Target, proteasome assembly chaperone 3 from Coccinellidae (possibly a single domain of it): MENLNSVVSSLQSNQDSSFSNITTFAAKIGDNVTDIVVINFSNQDLLLITQYMKVANLYKVEIDNPDTQLNISDTVYSVSHVSGSESYEALAAIRFLAEKLNLQKTTYVFLDLKTYERSVVTEIIETISEKVKGNDGISKKN

Starting design, a 90-residue minibinder: NEEANEKKVMSKEEVIELAEDLFEAMVSMVKNRLILEDDDEEKREEILEKLEAQADEFISEVEAIAKDGGVTAEEFEEILRKFAEIILDL

Folding the sequences together gives this model.
């Protein structure tokens, strides 16, 4: 599995292949087993995060105004609901996740958690950063 | 008309690979899951069999959606909705 080479590289540059890279893992976050899937494609990524072994609620993250990315770190994200039951807690969690992971392209997110407490979302973000570690700032955040 | 020229966001090859990757991820998830209180091996194997049976049908549906060589954002989102429906029925 080539998860490190392609997943992180997709966040920086992904013109080298039409095939996806996939990282799949589980982590116990609080008392809940959390399944996480990260799939990188050429133009977009898919992130699947569930504590139910099921996926129902789909959101879309887009980058607003690419010009802000040139020399500042305050990328603006647009988060919209695509399918399932929309919730304010999930929207806030996805925006927080996008900012902390510094998402660089359109990302679809399945997010199905038993609780949306900030501490739980933070642990999920940290776990993703550790598992999808590459040579960039996702895990180091400059 | 921008909608008539709506861009393909994934090629047919990419979206078929996505469909395969999604089911492979679900299989890995079931196989690698930390033990839940109610999880047992017979239930896990039943889920894996359902996933294998659903995968071929789902991939055929994705091929039909991508028949003209790729998918638009709307078609991609439809594929993800269909995937979620399959997983919810497990």
């Amino acid at each position: 599995m080539e998860n490190l080479n392609s997943v992180v590289s997709s966040l920086q540059s992904n013109q080298d292949s039409s095939f996806s890279n996939i990282t799949t893992f589980a982590a116990k976050i609080g008392d809940n087993v959390t399944d996480i899937v990260v799939i990188n494609f050429s133009n977009q990524d898919l992130l699947l995060i569930t504590q139910y072994m099921k996926v129902a609620n789909l959101y879309k993250v887009e980058i607003d105004n690419p010009d802000t990315q040139l020399n500042i770190s305050d990328t603006v994200y647009s988060v919209s609901h695509v399918s399932g039951s929309e919730s304010y807690e999930a929207l806030a969690a996805i925006r927080f996740l996008a900012e902390k992971l510094n998402l660089q392209k359109t990302t679809y997110v399945f997010l199905d958690l038993k609780t949306y407490e900030r501490s739980v979302v933070t642990e999920i973000i940290e776990t993703i950063s550790e598992k999808v570690k590459g040579n960039d700032g996702i895990s180091k955040k400059n | 008309n921008e909608e008539a020229n709506e861009k393909k966001v994934m090629s047919k090859e990419e979206v078929i690979e996505l469909a395969e990757d999604l089911f492979e991820a679900m299989v890995s998830m079931v196989k690698n899951r930390l033990i839940l209180e109610d999880d047992d091996e017979e239930k896990r194997e039943e889920i894996l069999e359902k996933l294998e049976a659903q995968a071929d049908e789902f991939i055929s549906e994705v091929e039909a959606i991508a028949k003209d060589g790729g998918v638009t954002a709307e078609e991609f989102e439809e594929i993800l909705r269909k995937f979620a429906e399959i997983i919810l029925d497990l």

The site is a surface of target strands bordered by loops. Its nonpolar residues include Val37, Ile39, Leu46, Leu58 and Phe110, with the charged Asp35 and Lys60 alongside. The binder meets it mainly through helices 2 and 4. All structures here are models, and every binding outcome is a prediction drawn from them rather than a measurement. Each step alters the parent, the best design so far.

We begin with L80F and L88F in helix 4, and predicted binding is reduced. Phe80 touches the same target residues as the leucine did: Leu46, Leu58, Tyr108 and Phe110. Phe88 stays against target Ala56 and adds a backbone hydrogen bond to Lys54, but binder Ala84 loses target Val55. The larger rings may prop the helix away from the surface. The starting design remains the parent.

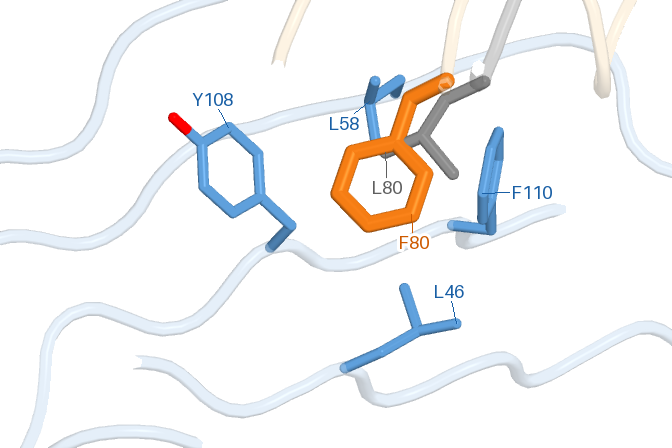
L80F among target Leu46, Leu58, Tyr108 and Phe110, with the old side chain gray, the new one orange and target residues blue. The close-ups each come from a single predicted structure, whose polar contacts are dashed; the discussion ignores those that don't recur across predictions.

With E14D and L34K in helix 2, predicted binding is essentially unchanged. Glu14 only grazes target Phe41 and Ser42, while Asp14 rests against Phe41. Lys34 gives up the leucine's faint contact with target Val33, and binder Glu17 loses its hydrogen bond to target Ser20. These peripheral differences seem to matter little, or to cancel. Neither change is kept.

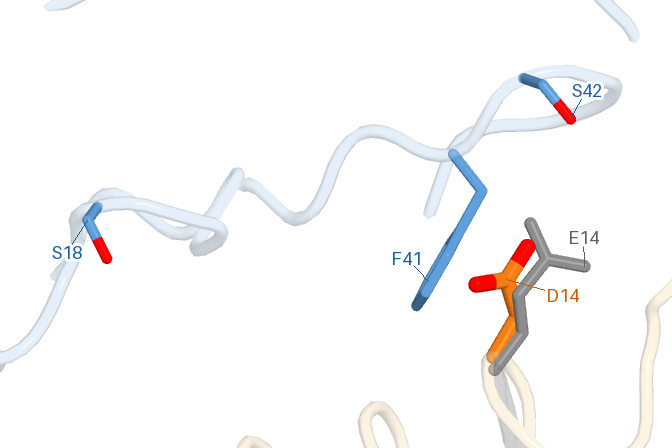
E14D near target Ser18, Phe41 and Ser42.

Pairing A25I with L80W sharply reduces predicted binding. Ile25 meets target Val37 just as alanine did, and Trp80 extends the leucine's contacts to target Phe41. Yet binder Leu22 loses target Leu46, binder Phe83 loses target Val55, and the Glu17 hydrogen bond disappears. Extra bulk on both helices probably keeps neighboring side chains from settling, so the parent stays.

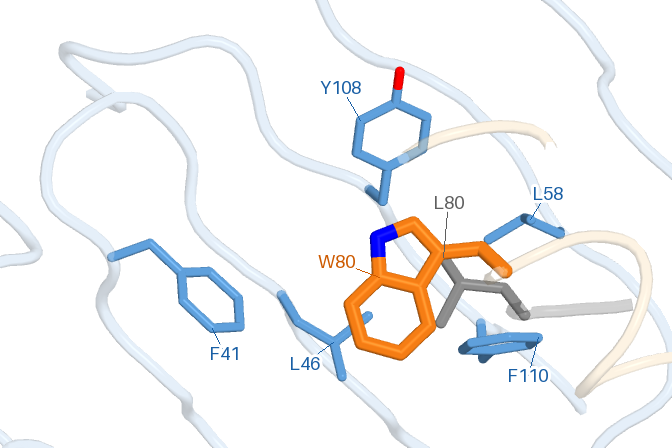
L80W with target Phe41, Leu46, Leu58, Tyr108 and Phe110.

Next come M10L, E14Q and F83E, and predicted binding is greatly reduced. In the binder's loop, Met10 lies against target Phe41, whereas Leu10 only brushes Asn43 and Gln44. Gln14 is as marginal as the glutamate. In helix 4, Glu83 abandons the ring's contacts with target Val55 and Phe110. A carboxylate is poorly suited to that oily patch, making it a likely culprit, though not an isolated one. All three are discarded.

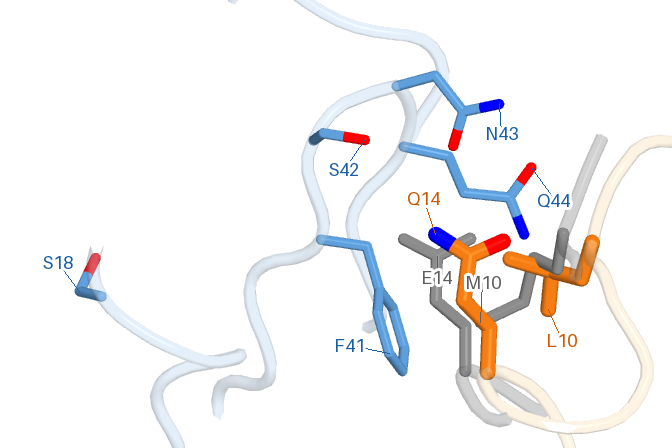
E14Q and M10L near target Phe41, Ser42, Asn43 and Gln44.

F76S and L80V, both in helix 4, leave predicted binding much reduced. Ser76 hydrogen-bonds to target Asn43 in place of the ring's contacts with Gln44 and Tyr108, and Val80 reaches only Tyr108. The binder shifts, its Arg81 losing a hydrogen bond to the target Val82 backbone and its Phe83 and Ala84 leaving target Val55. These smaller side chains apparently underfill the interface, and they are dropped.

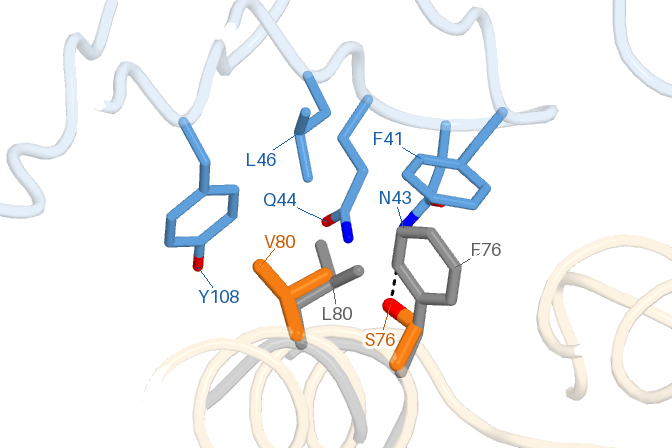
L80V and F76S near target Asn43, Gln44, Leu46 and Tyr108, with the old binder laid onto the new pose.

After E77I and A84F, predicted binding is severely reduced. In the parent, Glu77 forms a salt bridge with target Lys60, hydrogen-bonds to Tyr108 and touches Val82, while binder Ala84 sits against target Val55 and Phe110. Isoleucine cannot make those polar bonds, and phenylalanine may crowd the alanine's space. The variant cannot be placed reliably on the target, so neither explanation can be checked, and the parent stands.

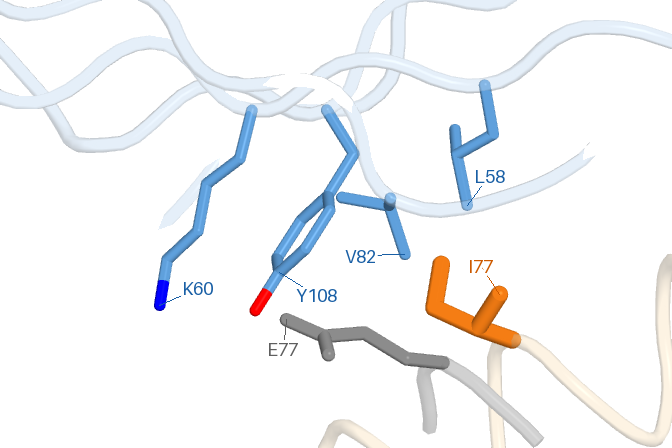
E77I with target Leu58, Lys60, Val82 and Tyr108.

Changing helix 2 by E14A and M26L reduces predicted binding. Glu14 skims target Phe41 and Ser42, and binder Met26 skims target Met53; neither replacement holds a contact. Binder Glu17 loses its bond to target Ser20, and binder Phe83 and Ala84 part from target Val55. The local contacts do not explain why the other helix is affected. The pair is set aside.

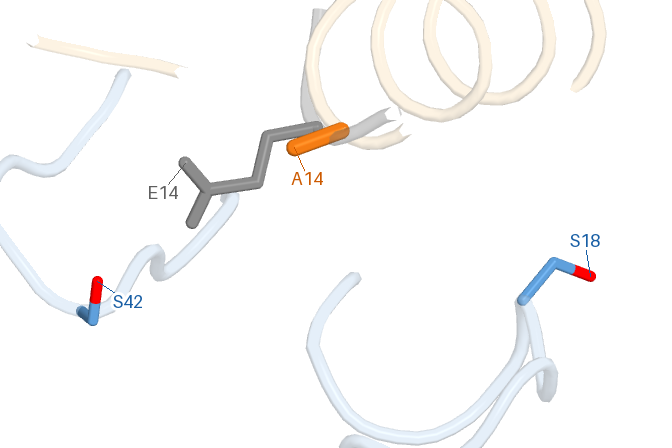
E14A near target Ser18 and Ser42.

Predicted binding is strongly reduced by E14D, F83L and L88E. Asp14 has no lasting partner here, Leu83 fails to hold target Val55 and Phe110, and Glu88 has only a tenuous reach to target Lys54 and Ala56. Binder Met26 gains target Leu48, but the hydrogen bonds from binder Glu17 and Arg81 go. Since E14D was tolerated earlier, suspicion falls on the lost nonpolar contacts of helix 4. Nothing is retained.

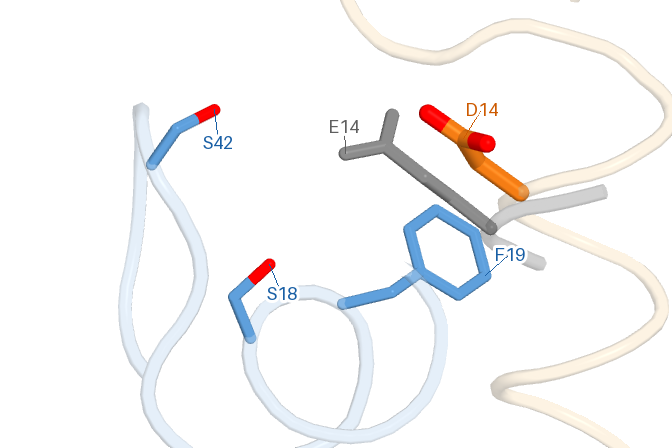
E14D beside target Ser18, Phe19 and Ser42.

The combination M10K, L34F and F83Q also greatly reduces predicted binding. Lys10 keeps target Phe41 and adds hydrogen bonds to Asn43 and Gln44, while Phe34 finds no stable partner. Gln83 hardly reaches target Val55 and Phe110. Despite gains at binder Arg33 and Leu90, binder Phe76 loses target Gln44 and binder Leu80 loses target Leu46. New bonds at the rim seem unable to offset looser central packing, and the parent is unchanged.

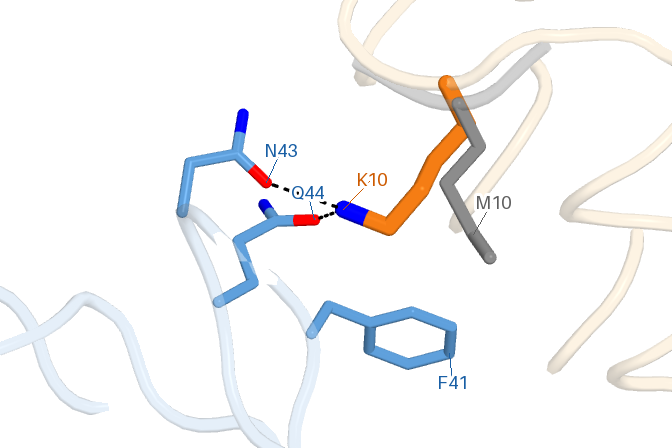
M10K with target Phe41, Asn43 and Gln44, with the old binder laid onto the new pose.

With M29I and A73K, predicted binding is improved. In helix 2, Ile29 keeps the methionine's contact with target Asp35 and trades Thr50 for Met53, a suitable nonpolar partner. In helix 4, Ala73 scarcely meets target Tyr108, whereas the long Lys73 forms a salt bridge with target Glu62, although it also approaches the like-charged Lys60. Either change could supply the gain. Both pass into the new parent.

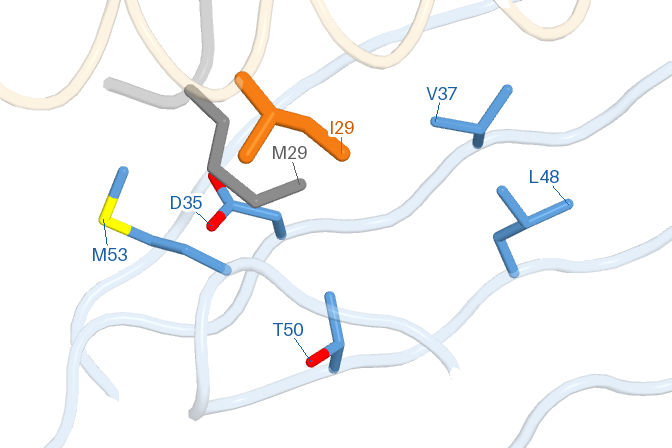
M29I among target Asp35, Val37, Leu48, Thr50 and Met53.

Introducing L22H, E24K and A25V into helix 2 reduces predicted binding substantially. Leu22 nestles against target Leu46 and Leu48, and the more polar His22 holds neither. Lys24 reaches target Leu11 where glutamate had no regular partner, and Val25 keeps target Val37. Binder Glu14 gains hydrogen bonds to target Ser42, but binder Phe83 loses target Val55. The lost leucine packing plausibly outweighs the gains, and the changes are discarded.

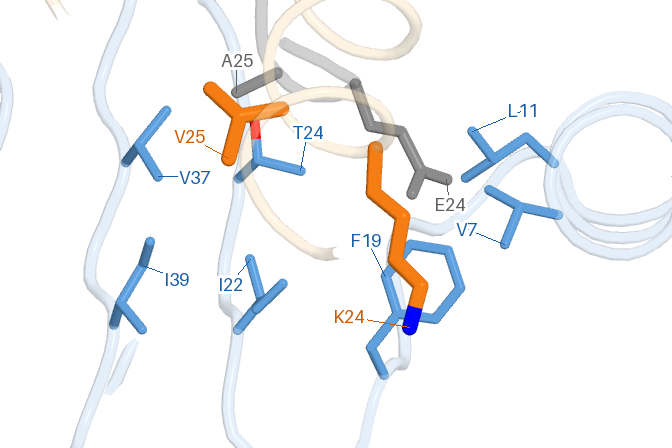
A25V and E24K with target Leu11, Phe19, Ile22, Val37 and Ile39.

For L18S, I29K and E77Q, predicted binding is drastically reduced. No dependable complex emerges, so only the parent's contacts can guide us. Serine removes the nonpolar surface that Leu18 offers target Phe41, and lysine puts a charge where Ile29 meets target Asp35 and Met53. Gln77 could still hydrogen-bond but cannot form a salt bridge with target Lys60. Any of these may contribute, and none is kept.

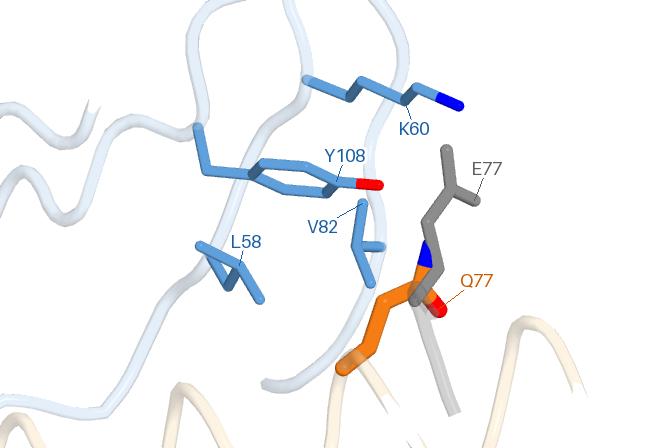
E77Q with target Leu58, Lys60, Val82 and Tyr108.

R33N, D39I and A84I together improve predicted binding. Asn33 replaces the arginine's salt bridge to target Asp35 with a hydrogen bond, keeping Met53 but leaving Val33. Binder position 39, in a loop, has no sustained target contact before or after. Ile84 retains target Phe110 and adds Ala56, perhaps filling space that alanine left open, although binder Leu80 loses target Leu46. The credit cannot be divided, and all three join the parent.

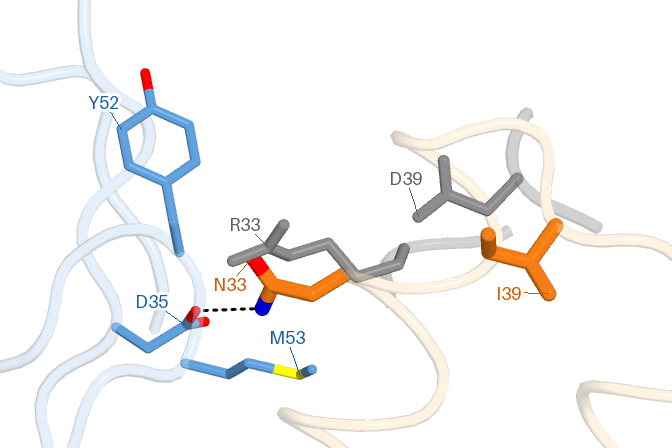
R33N and D39I with target Asp35, Tyr52 and Met53, with the old binder laid onto the new pose.

Under L18Y and V30L, both in helix 2, predicted binding is heavily reduced. Tyr18 keeps the leucine's partners, target Phe41 and Leu46, but Leu30 loses the valine's contact with target Met53. Binder Val9 gains a backbone hydrogen bond to target Asn43, while binder Glu13 and Glu17 lose their links to target Phe19 and Ser18, respectively. The larger side chains may unseat the helix. The parent stays.

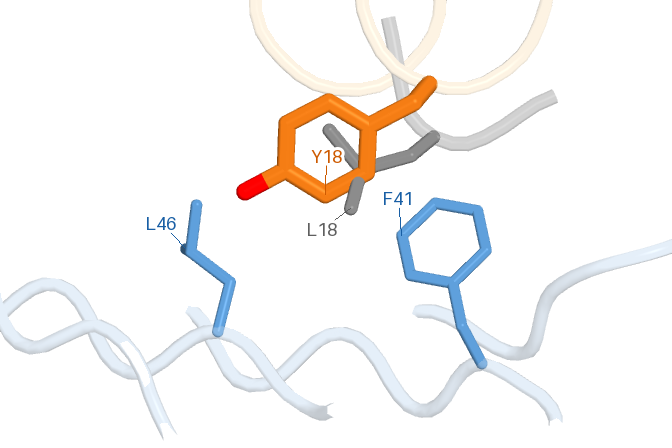
L18Y against target Phe41 and Leu46.

K8I, D21Y and R81K give reduced predicted binding. Binder loop position 8 has no persistent contact with either side chain. Tyr21 leans on target Ile22 but forfeits the aspartate's hydrogen bond to Ser20. Lys81 touches target Val82 and Ser83 without the arginine's bond to the Val82 backbone. Binder Glu17 also loses its bond to the target Phe19 backbone. Packing seems a poor exchange for these polar links, and the changes are dropped.

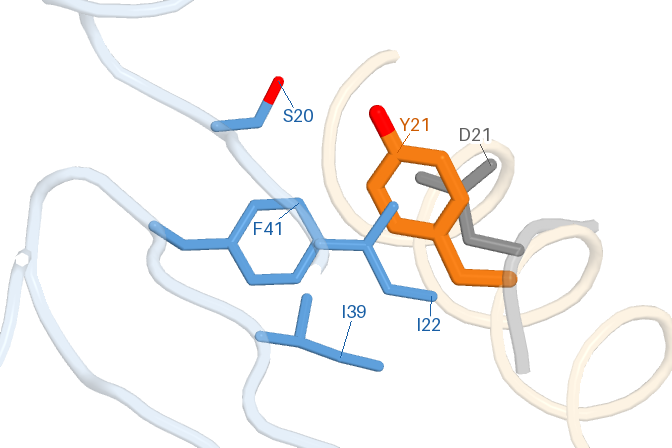
D21Y with target Ser20, Ile22, Ile39 and Phe41.

When E14H is paired with I87L, predicted binding is greatly reduced. In this parent Glu14 lies against target Phe19 and Phe41, but His14 merely brushes Phe41. In helix 4, Leu87 loosens the isoleucine's hold on target Val55. Binder Val9 gains a backbone bond to target Asn43, while binder Glu17 loses its bonds to target Ser18 and Phe19. Even a difference in branching may matter, though the two effects cannot be separated. Neither is kept.

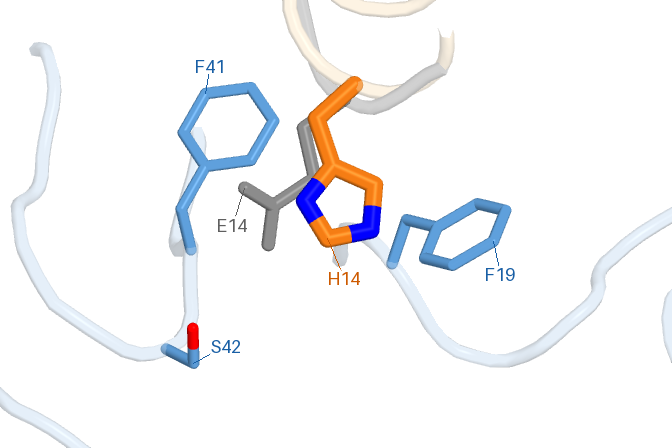
E14H near target Phe19, Phe41 and Ser42.

D21N and L22K in helix 2 reduce predicted binding severely, and the binder's placement becomes uncertain. In the parent, Asp21 hydrogen-bonds to target Ser20 and binder Leu22 rests on target Leu46. Asparagine could in principle keep such a bond, so a lysine charge facing nonpolar strands is the likelier problem, consistent with the earlier His22 variant. The parent is retained.

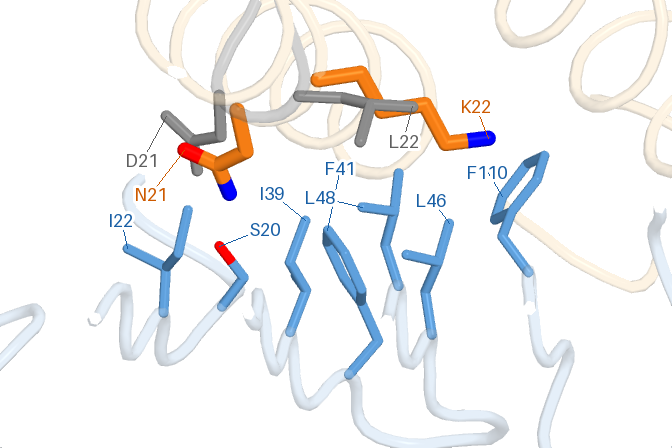
D21N and L22K near target Ser20, Ile39, Leu46 and Leu48, with the variant laid onto the earlier design's pose.

The best design carries M29I, R33N, D39I, A73K and A84I. Its interface is modeled with confidence, and its predicted binding is improved over the start.

Final design: NEEANEKKVMSKEEVIELAEDLFEAMVSIVKNNLILEDIDEEKREEILEKLEAQADEFISEVEAIAKDGGVTKEEFEEILRKFIEIILDL

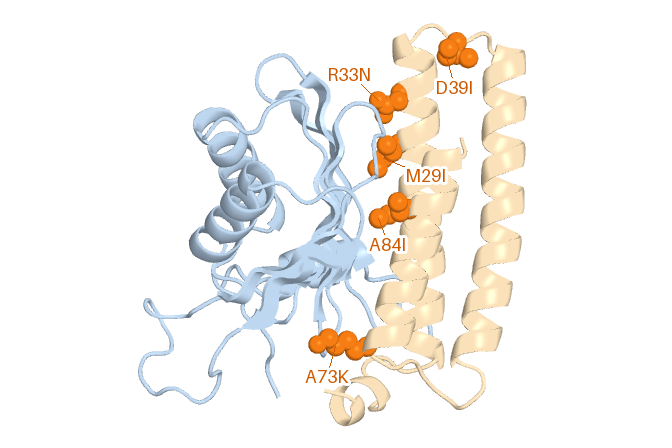
The final complex, with the target pale blue, the binder pale orange and the side chains that differ from the start as orange spheres.

The predictions favor a closely fitted nonpolar center, though every step combined changes and preferences at single positions remain inferences. On binder helix 4, that means Phe76 against target Tyr108, Leu80 against Leu58 and Phe110, Phe83 against Val55 and Phe110, and isoleucines at 84 and 87 beside Ala56 and Val55. On helix 2, it means leucines at 18 and 22 over target Phe41 and Leu46, a small Ala25 over Val37, and the branched Ile29 and Val30 near Met53.

Around that center, the models favor matched polar partners: binder Glu77 with target Lys60 and Tyr108, Lys73 with target Glu62, Arg81 with the target Val82 backbone, Asn33 with target Asp35, and Glu17 and Asp21 with the target loop around Ser20. They argue against polar or charged residues at binder 22 and 83, shrinking 76, 80 or 83, placing rings at 18 or 80, and removing the acid at 77. A new contact at the edge is not expected to help if it costs the fit in the middle.